# Sequential Variants of an Antibody Fv against Ribonuclease Z

The target is ribonuclease Z from an unclassified member of the Flavobacteriaceae, and the sequence shown may be one domain of it.

Target sequence: MTFESKENTTIITCKDSDIIGRPFRDEIKRKYKSFSSHNIVVDLSLIKPVLSKHIKDFIELAGHHKNLNNKSFVIVTGPISLKRLPEGLTVVPTLHEALDTVEIEEIERDLGI

Starting antibody Fv, heavy chain (HC) and light chain (LC): VH: QVQLKESGPGLVAPSQSLSITCTVSGFSLRFYYVNWVRQPPGKGLEWLGMIAHRGYTFYNSALKSRLSISKDNSKSQVFLKMNSLHTDDTARYYCARAESGTLDYWGQGTTLTVSS VL: DIQMTQSPASLSASVGETVTITCRASGNIGNTLAWYQQKQGKSPQLLVYYVDFRDDGVPSRFSGSGSGTQYSLKINSLQPEDFGSYYCQHTVFGPSTFGGGTKLEIK

The predicted pose of the binder on its target:
Amino acid sequence: MTFESKENTTIITCKDSDIIGRPFRDEIKRKYKSFSSHNIVVDLSLIKPVLSKHIKDFIELAGHHKNLNNKSFVIVTGPISLKRLPEGLTVVPTLHEALDTVEIEEIERDLGI
Amino acid sequence: QVQLKESGPGLVAPSQSLSITCTVSGFSLRFYYVNWVRQPPGKGLEWLGMIAHRGYTFYNSALKSRLSISKDNSKSQVFLKMNSLHTDDTARYYCARAESGTLDYWGQGTTLTVSS
Amino acid sequence: DIQMTQSPASLSASVGETVTITCRASGNIGNTLAWYQQKQGKSPQLLVYYVDFRDDGVPSRFSGSGSGTQYSLKINSLQPEDFGSYYCQHTVFGPSTFGGGTKLEIK
Repeated sequence: MTFESKENTTIITCKDSDIIGRPFRDEIKRKYKSFSSHNIVVDLSLIKPVLSKHIKDFIELAGHHKNLNNKSFVIVTGPISLKRLPEGLTVVPTLHEALDTVEIEEIERDLGI
Repeated sequence: QVQLKESGPGLVAPSQSLSITCTVSGFSLRFYYVNWVRQPPGKGLEWLGMIAHRGYTFYNSALKSRLSISKDNSKSQVFLKMNSLHTDDTARYYCARAESGTLDYWGQGTTLTVSS
Repeated sequence: DIQMTQSPASLSASVGETVTITCRASGNIGNTLAWYQQKQGKSPQLLVYYVDFRDDGVPSRFSGSGSGTQYSLKINSLQPEDFGSYYCQHTVFGPSTFGGGTKLEIK
């Protein structure tokens, strides 16, 4: 996996050599302190196919990050069935849309809402 | 089961204000954007605005001065208000859930007629 | 702001024919495009998003294509239940735009 940080956002990219699912999530958790104050974007779009089980592994980490650190957590998957997405996770098909979502959520935080 | 349902006054006089309520079920307004779209009789779809997870709004720039969108997450309701109604505002008004910018579930719509 | 120009505005075709509806964006939209079907007297329904990804339950005779500023919806082997109106949309987190619509009538 690779980590790119720009301003207050860390983009974590899943590479073909990574083991998607719990091993990938657990590696992110191991390094979490180094970016816990940032908005987080997890880019899975290089992996085809992405399954709903791979996304669901992030429910706990995303909830922790959003609720305790008050920062965005967004997953990028490419196109995926909209009906199978878990509530409580922010899932978008492209990195561009993930960064737009982070920006909107930053505006909402700055407004105190 | 995801559902959205619009409820409005049906008939309103010109120059008055509109209030339409979208009641949702099967999902939380904290996790989804909701869009408002209208359709005048025999015409196409016109996007009006949307409300984000915590209440930030975007509006159609041509209508922005007359529109207000708000919500109450605890009541599962989204509100559309429009001031200074004109006969051209006669349309069917829809609310729709957005998933990744795509409107995946729509309400049945409610008809507003602006007439003396 | 992106403008969506949809053509044709109306189209008549026979059952079994193949039709194509086009949508042109005023600038590059990066494949953030959806197609909706609206049957007479009903709400719009999602058909296709991200250019070519069919929503669950949409028949395979519907196919989307395009990139950049040019996008199309193709309906192969037209069926009686396919008549109605079709709309493209620039799917965005922000001010959104629909195409003008295409009314598809079955001869």

All structures and binding changes here are computed, the latter by a model that scores predicted interfaces; nothing is measured, and whether any design really binds is unknown. Residues are numbered sequentially along each chain. The working design is at first the starting Fv.

## F31Y (HC) / D56N (LC)

Predicted annotation for F31Y (HC) / D56N (LC): strongly affinity-reducing. The working design stays as it is. F31, in CDR-H1, packs against target E87 and G88, while D56, in CDR-L2, hydrogen-bonds to target S81 and lies against target K83. With both mutations the model finds no reliable placement for either new side chain. Asparagine lacks the negative charge that suits a lysine neighbour, which may contribute, but the two mutations are not separated here.

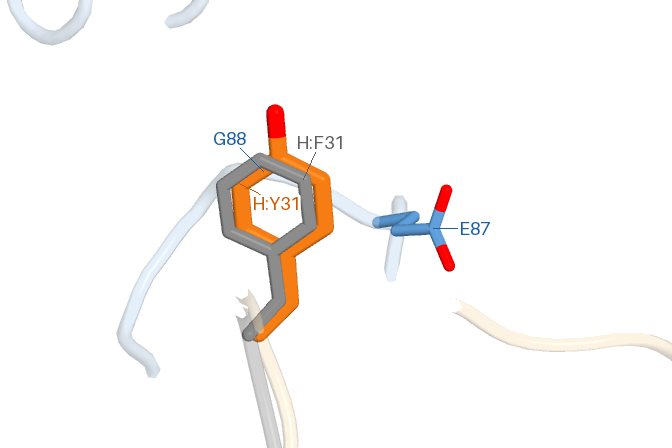
F31Y (HC) laid onto the earlier design's pose, with the old side chain in gray, the new one in orange and target residues E87 and G88 in blue. Dashes in these pictures mark polar contacts in a single prediction; the text counts only contacts that most of the models share.

## Y50D (LC)

If Y50D (LC) is applied to the binder, binding is predicted to go down by a large margin, so the mutation is not kept. Y50 belongs to CDR-L2, and its ring packs on target P79, P93 and T94. The variant has no dependable pose, so no replacement contacts can be read for D50. A likely reason is that a small, charged aspartate is a poor substitute for an aromatic ring beside two prolines.

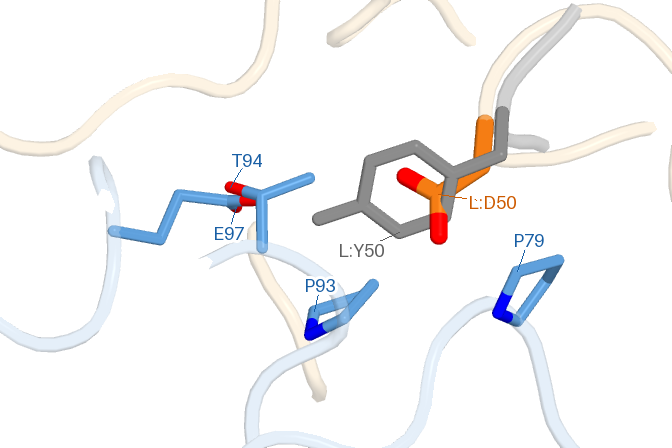
Y50D (LC) laid onto the earlier design's pose, with target residues P79, P93, T94 and E97.

## Y33W (HC)

Assessed with Y33W (HC), the binder is predicted to underperform the working design severely, and Y33 is retained. This CDR-H1 tyrosine packs on target I104, a helical residue. Tryptophan is also aromatic, yet the model cannot place it with confidence. The loss may reflect the larger size of the new side chain, although without a trustworthy pose the contacts cannot confirm this.

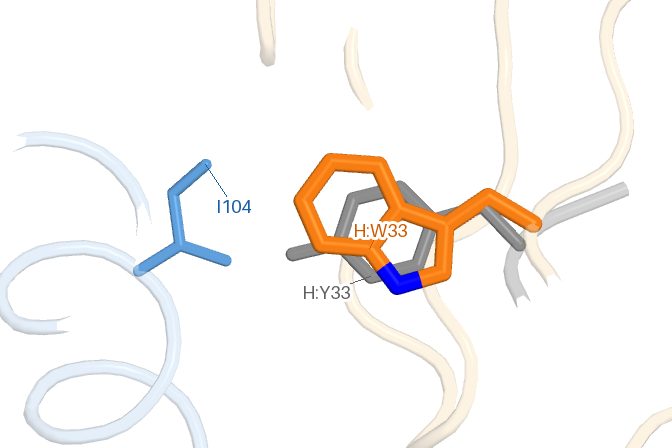
Y33W (HC), with target residue I104.

## F93A (LC)

Predicted binding affinity following F93A (LC) turns out far lower, and the variant is set aside. F93 sits in CDR-L3 and packs on target V92, E97, D100 and I104, bridging a strand and a helix. No confident arrangement is found for A93. Alanine offers very little nonpolar surface, which probably leaves this part of the interface poorly filled.

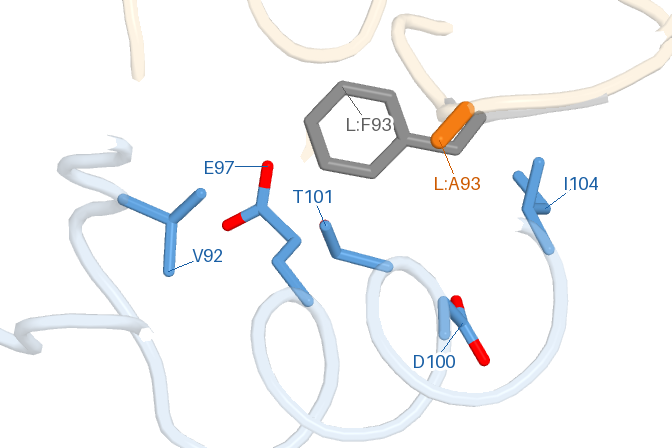
F93A (LC) laid onto the earlier design's pose, with target residues V92, E97, D100, T101 and I104.

## Y49D (LC)

Y49D (LC) against the working design: much weaker, by prediction, and not carried forward. Y49 is a framework residue that nonetheless touches the target, packing on P79 and L82 and hydrogen-bonding through its side chain to the backbone of I80. D49 keeps only a marginal contact with L82. Elsewhere, HC S100 and G101 gain hydrogen bonds to target E97, but HC Y33 loses I104 and HC E99 loses L82 and L85. Replacing a large aromatic side chain with a small charged one plausibly suits this nonpolar patch badly.

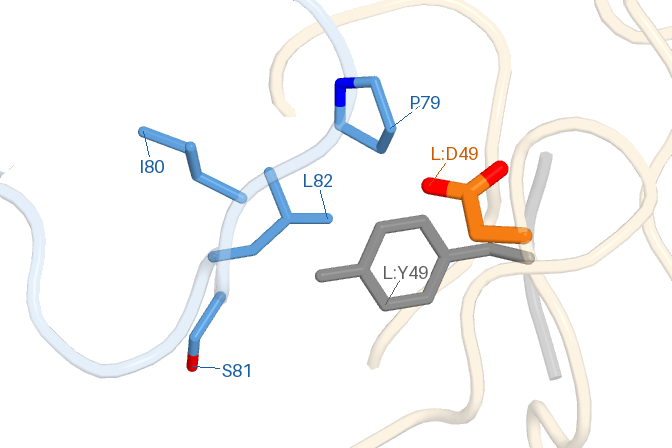
Y49D (LC), with target residues P79, I80, S81 and L82.

## F93L (LC)

F93L (LC) likely favors complex formation: the model predicts a plain improvement, and L93 enters the working design. The CDR-L3 phenylalanine had packed on target V92, E97, D100 and I104; leucine packs on T101 and I104 instead. The listed contacts are fewer, so they do not by themselves explain the gain. Leucine does keep substantial nonpolar bulk against I104, which alanine could not, and its different shape may suit the site better than the aromatic ring.

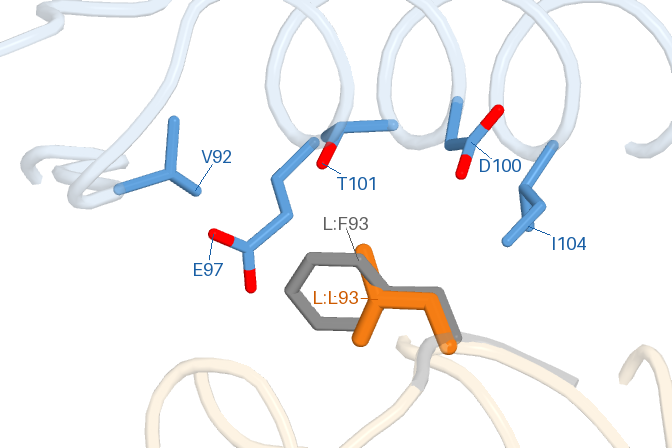
F93L (LC), with target residues V92, E97, D100, T101 and I104.

## T57A (HC) / E99Q (HC)

Predicted annotation for T57A (HC) / E99Q (HC): affinity-enhancing, by a plain margin. Both mutations join the working design. Position 57, in CDR-H2, has no steady target contact before or after. In CDR-H3, E99 had packed on target L82 and L85; Q99 keeps L85 and adds a side-chain hydrogen bond to the backbone of V91. Glutamine is similar in size to glutamate but uncharged, which may ease its place beside leucines. The contacts point towards E99Q, but neither mutation is tested alone.

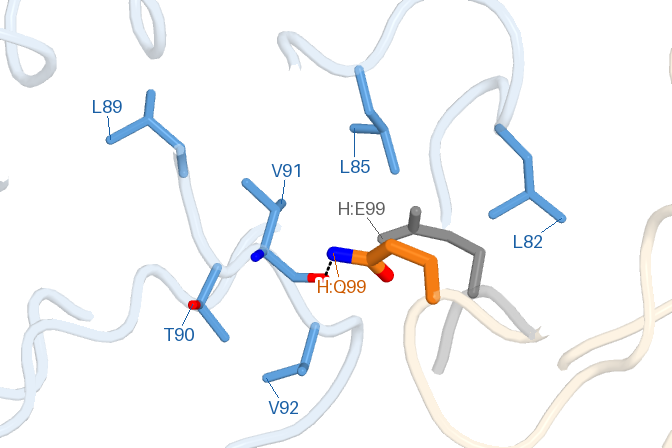
E99Q (HC), with target residues L82, L85, L89, T90, V91 and V92.

## F53Y (LC)

If F53Y (LC) is applied to the binder, binding is predicted to stay flat, and F53 remains. This CDR-L2 phenylalanine packs on target P79, I80 and S81. Tyrosine preserves all three contacts and adds a side-chain hydrogen bond to the backbone of S81, while LC Y49 picks up packing on P93. Both residues present an aromatic ring, which probably accounts for the similarity; the extra hydrogen bond brings no visible predicted benefit.

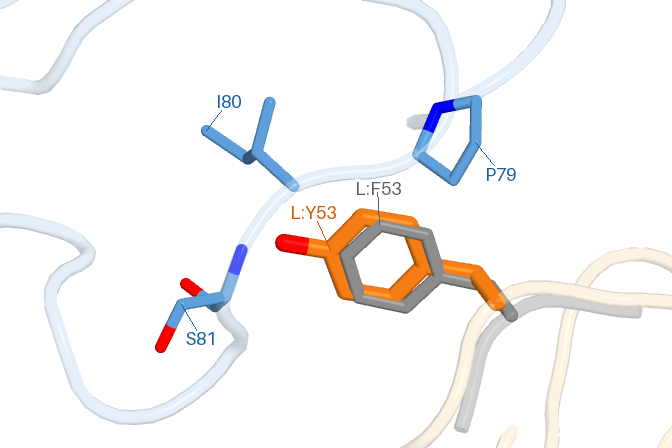
F53Y (LC), with target residues P79, I80 and S81.

## A52N (HC) / Y56R (HC)

Assessed with A52N (HC) / Y56R (HC), the binder is predicted to underperform the working design by a wide margin, and neither mutation is adopted. Both residues lie in CDR-H2. A52 only grazes target I104 and E108, whereas Y56 packs on I107, E108 and L111 and makes a backbone hydrogen bond to E108. Neither new residue receives a confident pose. Arginine could in principle attract E108, but it gives up an aromatic ring beside I107 and L111. How much of the loss belongs to each mutation remains open.

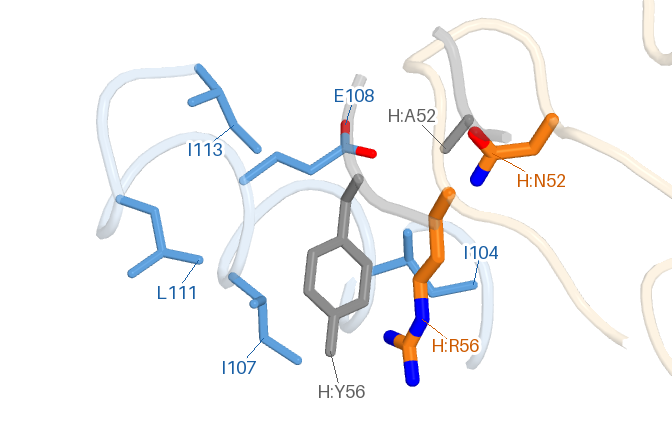
Y56R (HC) and A52N (HC), with target residues I104, I107, E108, L111 and I113.

## Q99K (HC) / Y105M (HC)

Predicted binding affinity following Q99K (HC) / Y105M (HC) turns out unchanged, so the working design stands. In CDR-H3, K99 packs on target L82 and L85 but gives up the glutamine's hydrogen bond to the backbone of V91. Y105 had touched K83 only lightly, and M105 has no steady contact. Around them, HC Y32, Y33 and S100 gain packing on E87, I104 and V92 respectively, while LC Y49 loses P79. These gains and losses may balance, lysine's long carbon chain still being able to lie along the leucines.

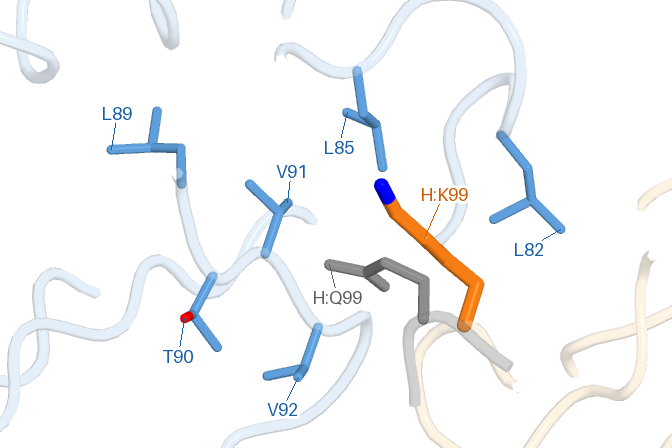
Q99K (HC), with target residues L82, L85, L89, T90, V91 and V92.

## S100R (HC) / D56G (LC)

S100R (HC) / D56G (LC) against the working design: weaker, by prediction, to a plain degree, and not kept. S100, in CDR-H3, hydrogen-bonds to target E97. R100 turns to the backbone of V91 instead and packs on V91, V92 and P93. On the light chain, G56 loses the hydrogen bond to S81 and nearly all contact with K83. Glycine has no side chain with which to replace aspartate's interactions, a plausible cost that arginine's new contacts may not repay. The paired test cannot settle it.

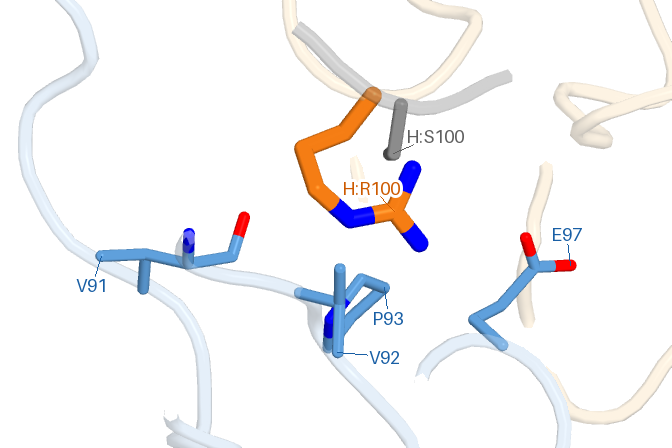
S100R (HC), with target residues V91, V92, P93 and E97.

## R54G (HC)

R54G (HC) likely leaves complex formation unaffected, according to the model, and R54 stays in the working design. This CDR-H2 arginine packs on target E108 and I113, and its side chain hydrogen-bonds to the backbone of I113. Glycine loses all of that but retains the backbone hydrogen bond to E108. The prediction suggests that the arginine side chain contributes little overall, despite its several contacts.

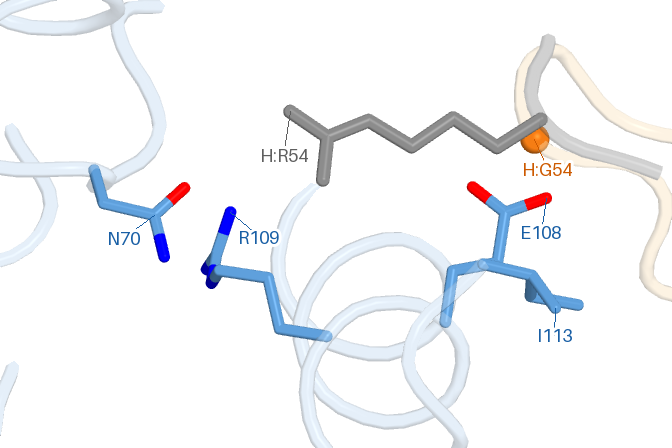
R54G (HC), with target residues N70, E108, R109 and I113.

## F31W (HC) / Y56R (HC)

Predicted annotation for F31W (HC) / Y56R (HC): affinity-reducing, to a plain degree. The variant is not carried forward. W31 keeps the packing on target E87 and G88 and adds K66. R56 keeps I107 and the backbone hydrogen bond to E108 but loses L111. Exchanging an aromatic ring for a charged side chain near leucine may explain the drop, though a contribution from the bulkier W31 cannot be excluded.

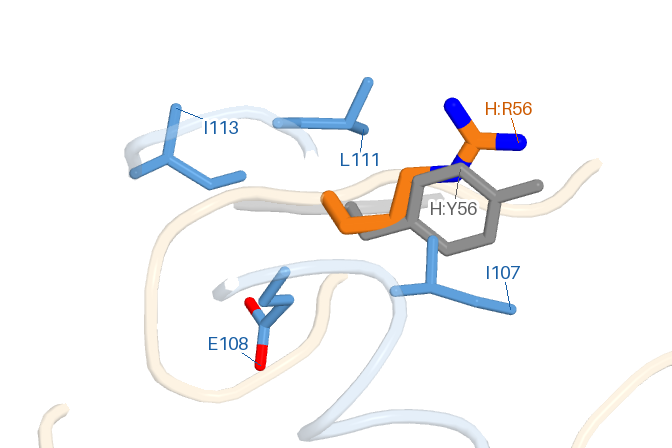
Y56R (HC), with target residues I107, E108, L111 and I113.

## H53V (HC) / S100N (HC)

If H53V (HC) / S100N (HC) is applied to the binder, binding is predicted to stay flat, and the working design is unchanged. H53, in CDR-H2, has only marginal contact with target E105 and E108, and V53 barely reaches E108. N100 trades the serine's hydrogen bond to E97 for one to the backbone of V91, with packing on V92 and P93. Asparagine is small and polar like serine, which may be why the exchange is tolerated. Nearby contacts also shift, with HC Y33 gaining I104 and LC Y49 losing P79.

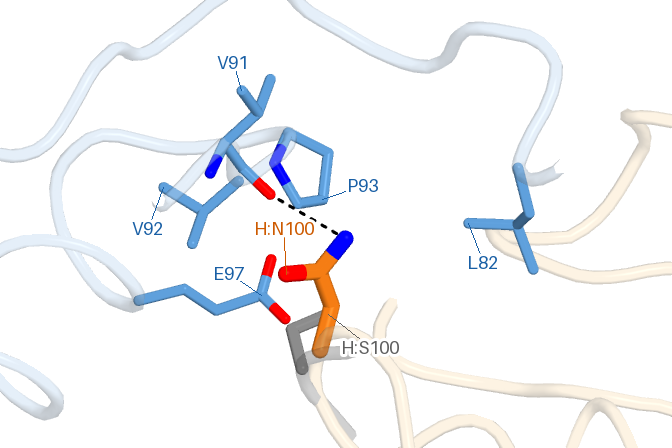
S100N (HC), with target residues L82, V91, V92, P93 and E97.

## F53P (LC)

Assessed with F53P (LC), the binder is predicted to underperform the working design by a plain margin, and F53 is retained. Proline still packs on target P79 but no longer on I80 or S81. HC D104 also loses L82, and LC Y50 loses P79. Proline is smaller and has no aromatic ring, so it probably covers this loop less well.

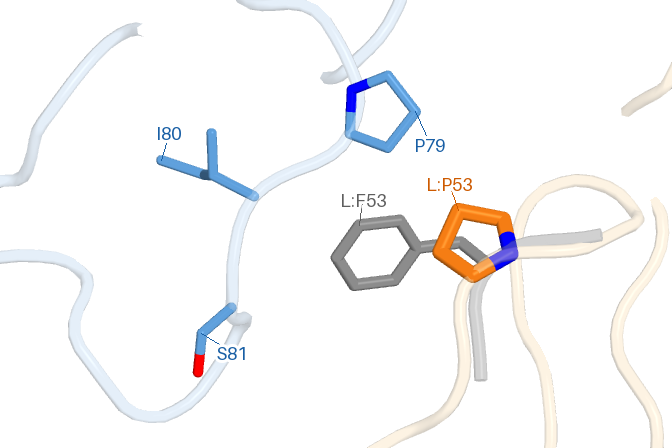
F53P (LC), with target residues P79, I80 and S81.

## F31S (HC)

Predicted binding affinity following F31S (HC) turns out unchanged, and F31 stays. Serine loses the packing on target G88 but still touches E87 and adds a hydrogen bond to it. HC Y32 and Y33 gain packing on E87 and I104, whereas HC S100 loses its hydrogen bond to E97 and LC Y49 loses P79. A small polar side chain beside a glutamate may offset the missing ring.

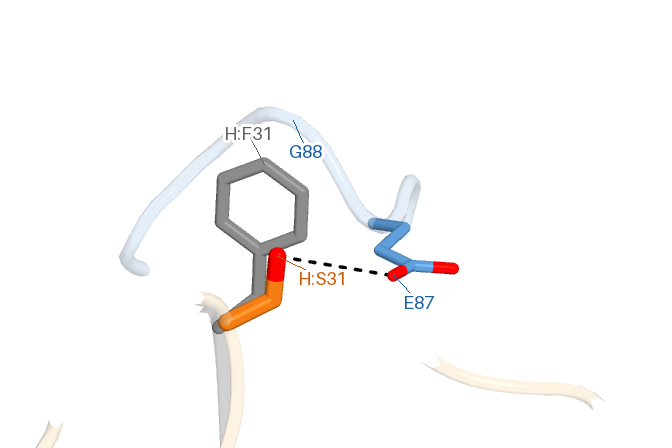
F31S (HC), with target residues E87 and G88.

## S28E (HC) / D55E (LC)

S28E (HC) / D55E (LC) against the working design: stronger, by prediction, to a plain degree. Both mutations are carried forward. In CDR-H1, E28 keeps the backbone hydrogen bond to target E87 and packs on it, but also brings a like charge close. In CDR-L2, D55 had no steady contact; E55 hydrogen-bonds to S81 and to the backbone of L82, and packs on S81. Glutamate's extra length may let it reach where aspartate did not. The contacts make D55E the likelier source of the gain, but the pair is not tested apart.

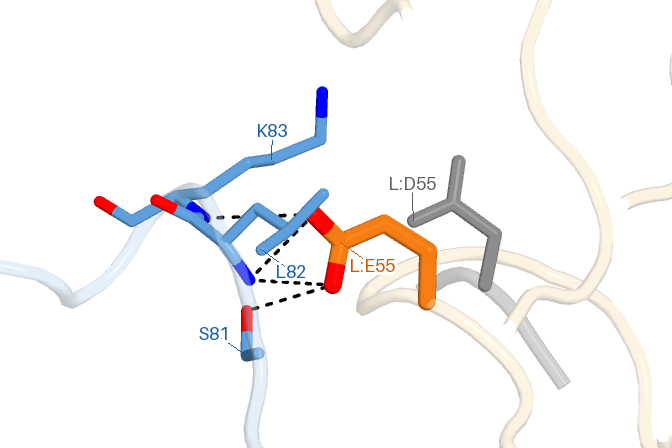
D55E (LC), with target residues S81, L82 and K83.

## R54V (HC) / T91L (LC)

R54V (HC) / T91L (LC) likely disfavors complex formation, with a large predicted loss, and is rejected. R54 carries the CDR-H2 contacts to target E108 and I113 described above; T91, in CDR-L3, only brushes E97. Neither V54 nor L91 is placed with confidence. Since R54G is predicted to be neutral, losing the arginine side chain alone seems an insufficient explanation. The fault may lie with valine itself, with T91L or with the combination.

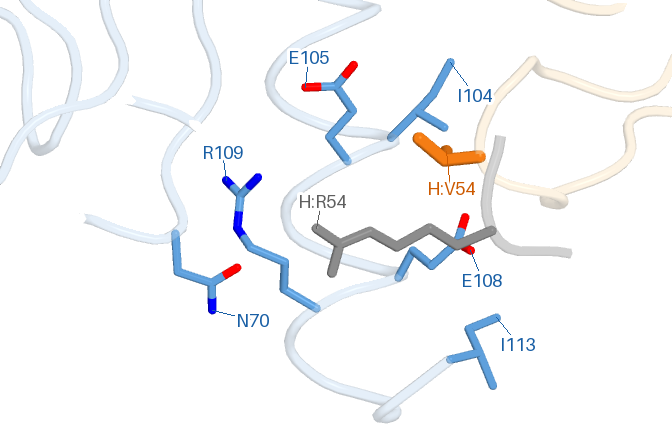
R54V (HC), with target residues N70, I104, E105, E108, R109 and I113.

## The Final Design

The best design is the working design that carries F93L and D55E on LC and S28E, T57A and E99Q on HC. It is predicted to bind far better than the starting Fv, and its modelled interface is confident.

Final antibody Fv, heavy chain (HC) and light chain (LC): VH: QVQLKESGPGLVAPSQSLSITCTVSGFELRFYYVNWVRQPPGKGLEWLGMIAHRGYAFYNSALKSRLSISKDNSKSQVFLKMNSLHTDDTARYYCARAQSGTLDYWGQGTTLTVSS VL: DIQMTQSPASLSASVGETVTITCRASGNIGNTLAWYQQKQGKSPQLLVYYVDFREDGVPSRFSGSGSGTQYSLKINSLQPEDFGSYYCQHTVLGPSTFGGGTKLEIK

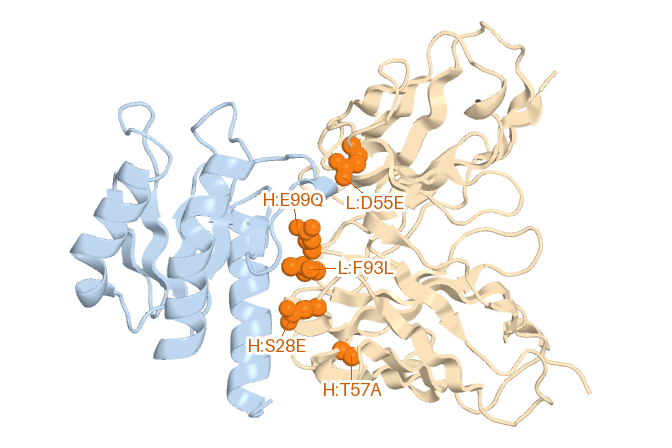
The whole final complex, with the target in pale blue, the binder in pale orange and the side chains that differ from the start as orange spheres.

## What This Target Wants from a Binder

The predictions favor a light chain that covers the target's P79–L82 loop with aromatic side chains. Y49 and Y50 should stay large and aromatic, since aspartate is predicted to be very costly at either position. Position 53 accepts phenylalanine or tyrosine, but not proline. Beside this patch, glutamate at LC 55 appears useful for reaching S81 and L82, though its gain came together with S28E. Keeping D56 near K83 and R84 is prudent: both variants that remove its charge are predicted to be weaker, but each also carries another mutation.

Near I104, LC 93 needs a nonpolar side chain of sufficient size, with leucine favored over phenylalanine and alanine strongly disfavored. HC Y33 should not be enlarged to tryptophan.

In CDR-H3, position 99 seems to suit glutamine, with lysine possibly tolerated, though both were tested in pairs. Position 100 may accept small polar residues; arginine there is doubtful. In CDR-H2, Y56 is best kept aromatic beside I107 and L111, as arginine appears only in weaker pairs. R54 looks replaceable by glycine, but this does not extend safely to valine. F31 is similarly dispensable, with serine predicted to do as well.

Overall, the predictions favor aromatic and nonpolar side chains over the prolines, leucines and isoleucines, and polar groups where they can reach S81 or exposed backbone. They caution against small charged residues within the nonpolar patch, and against judging a mutation by its number of contacts alone.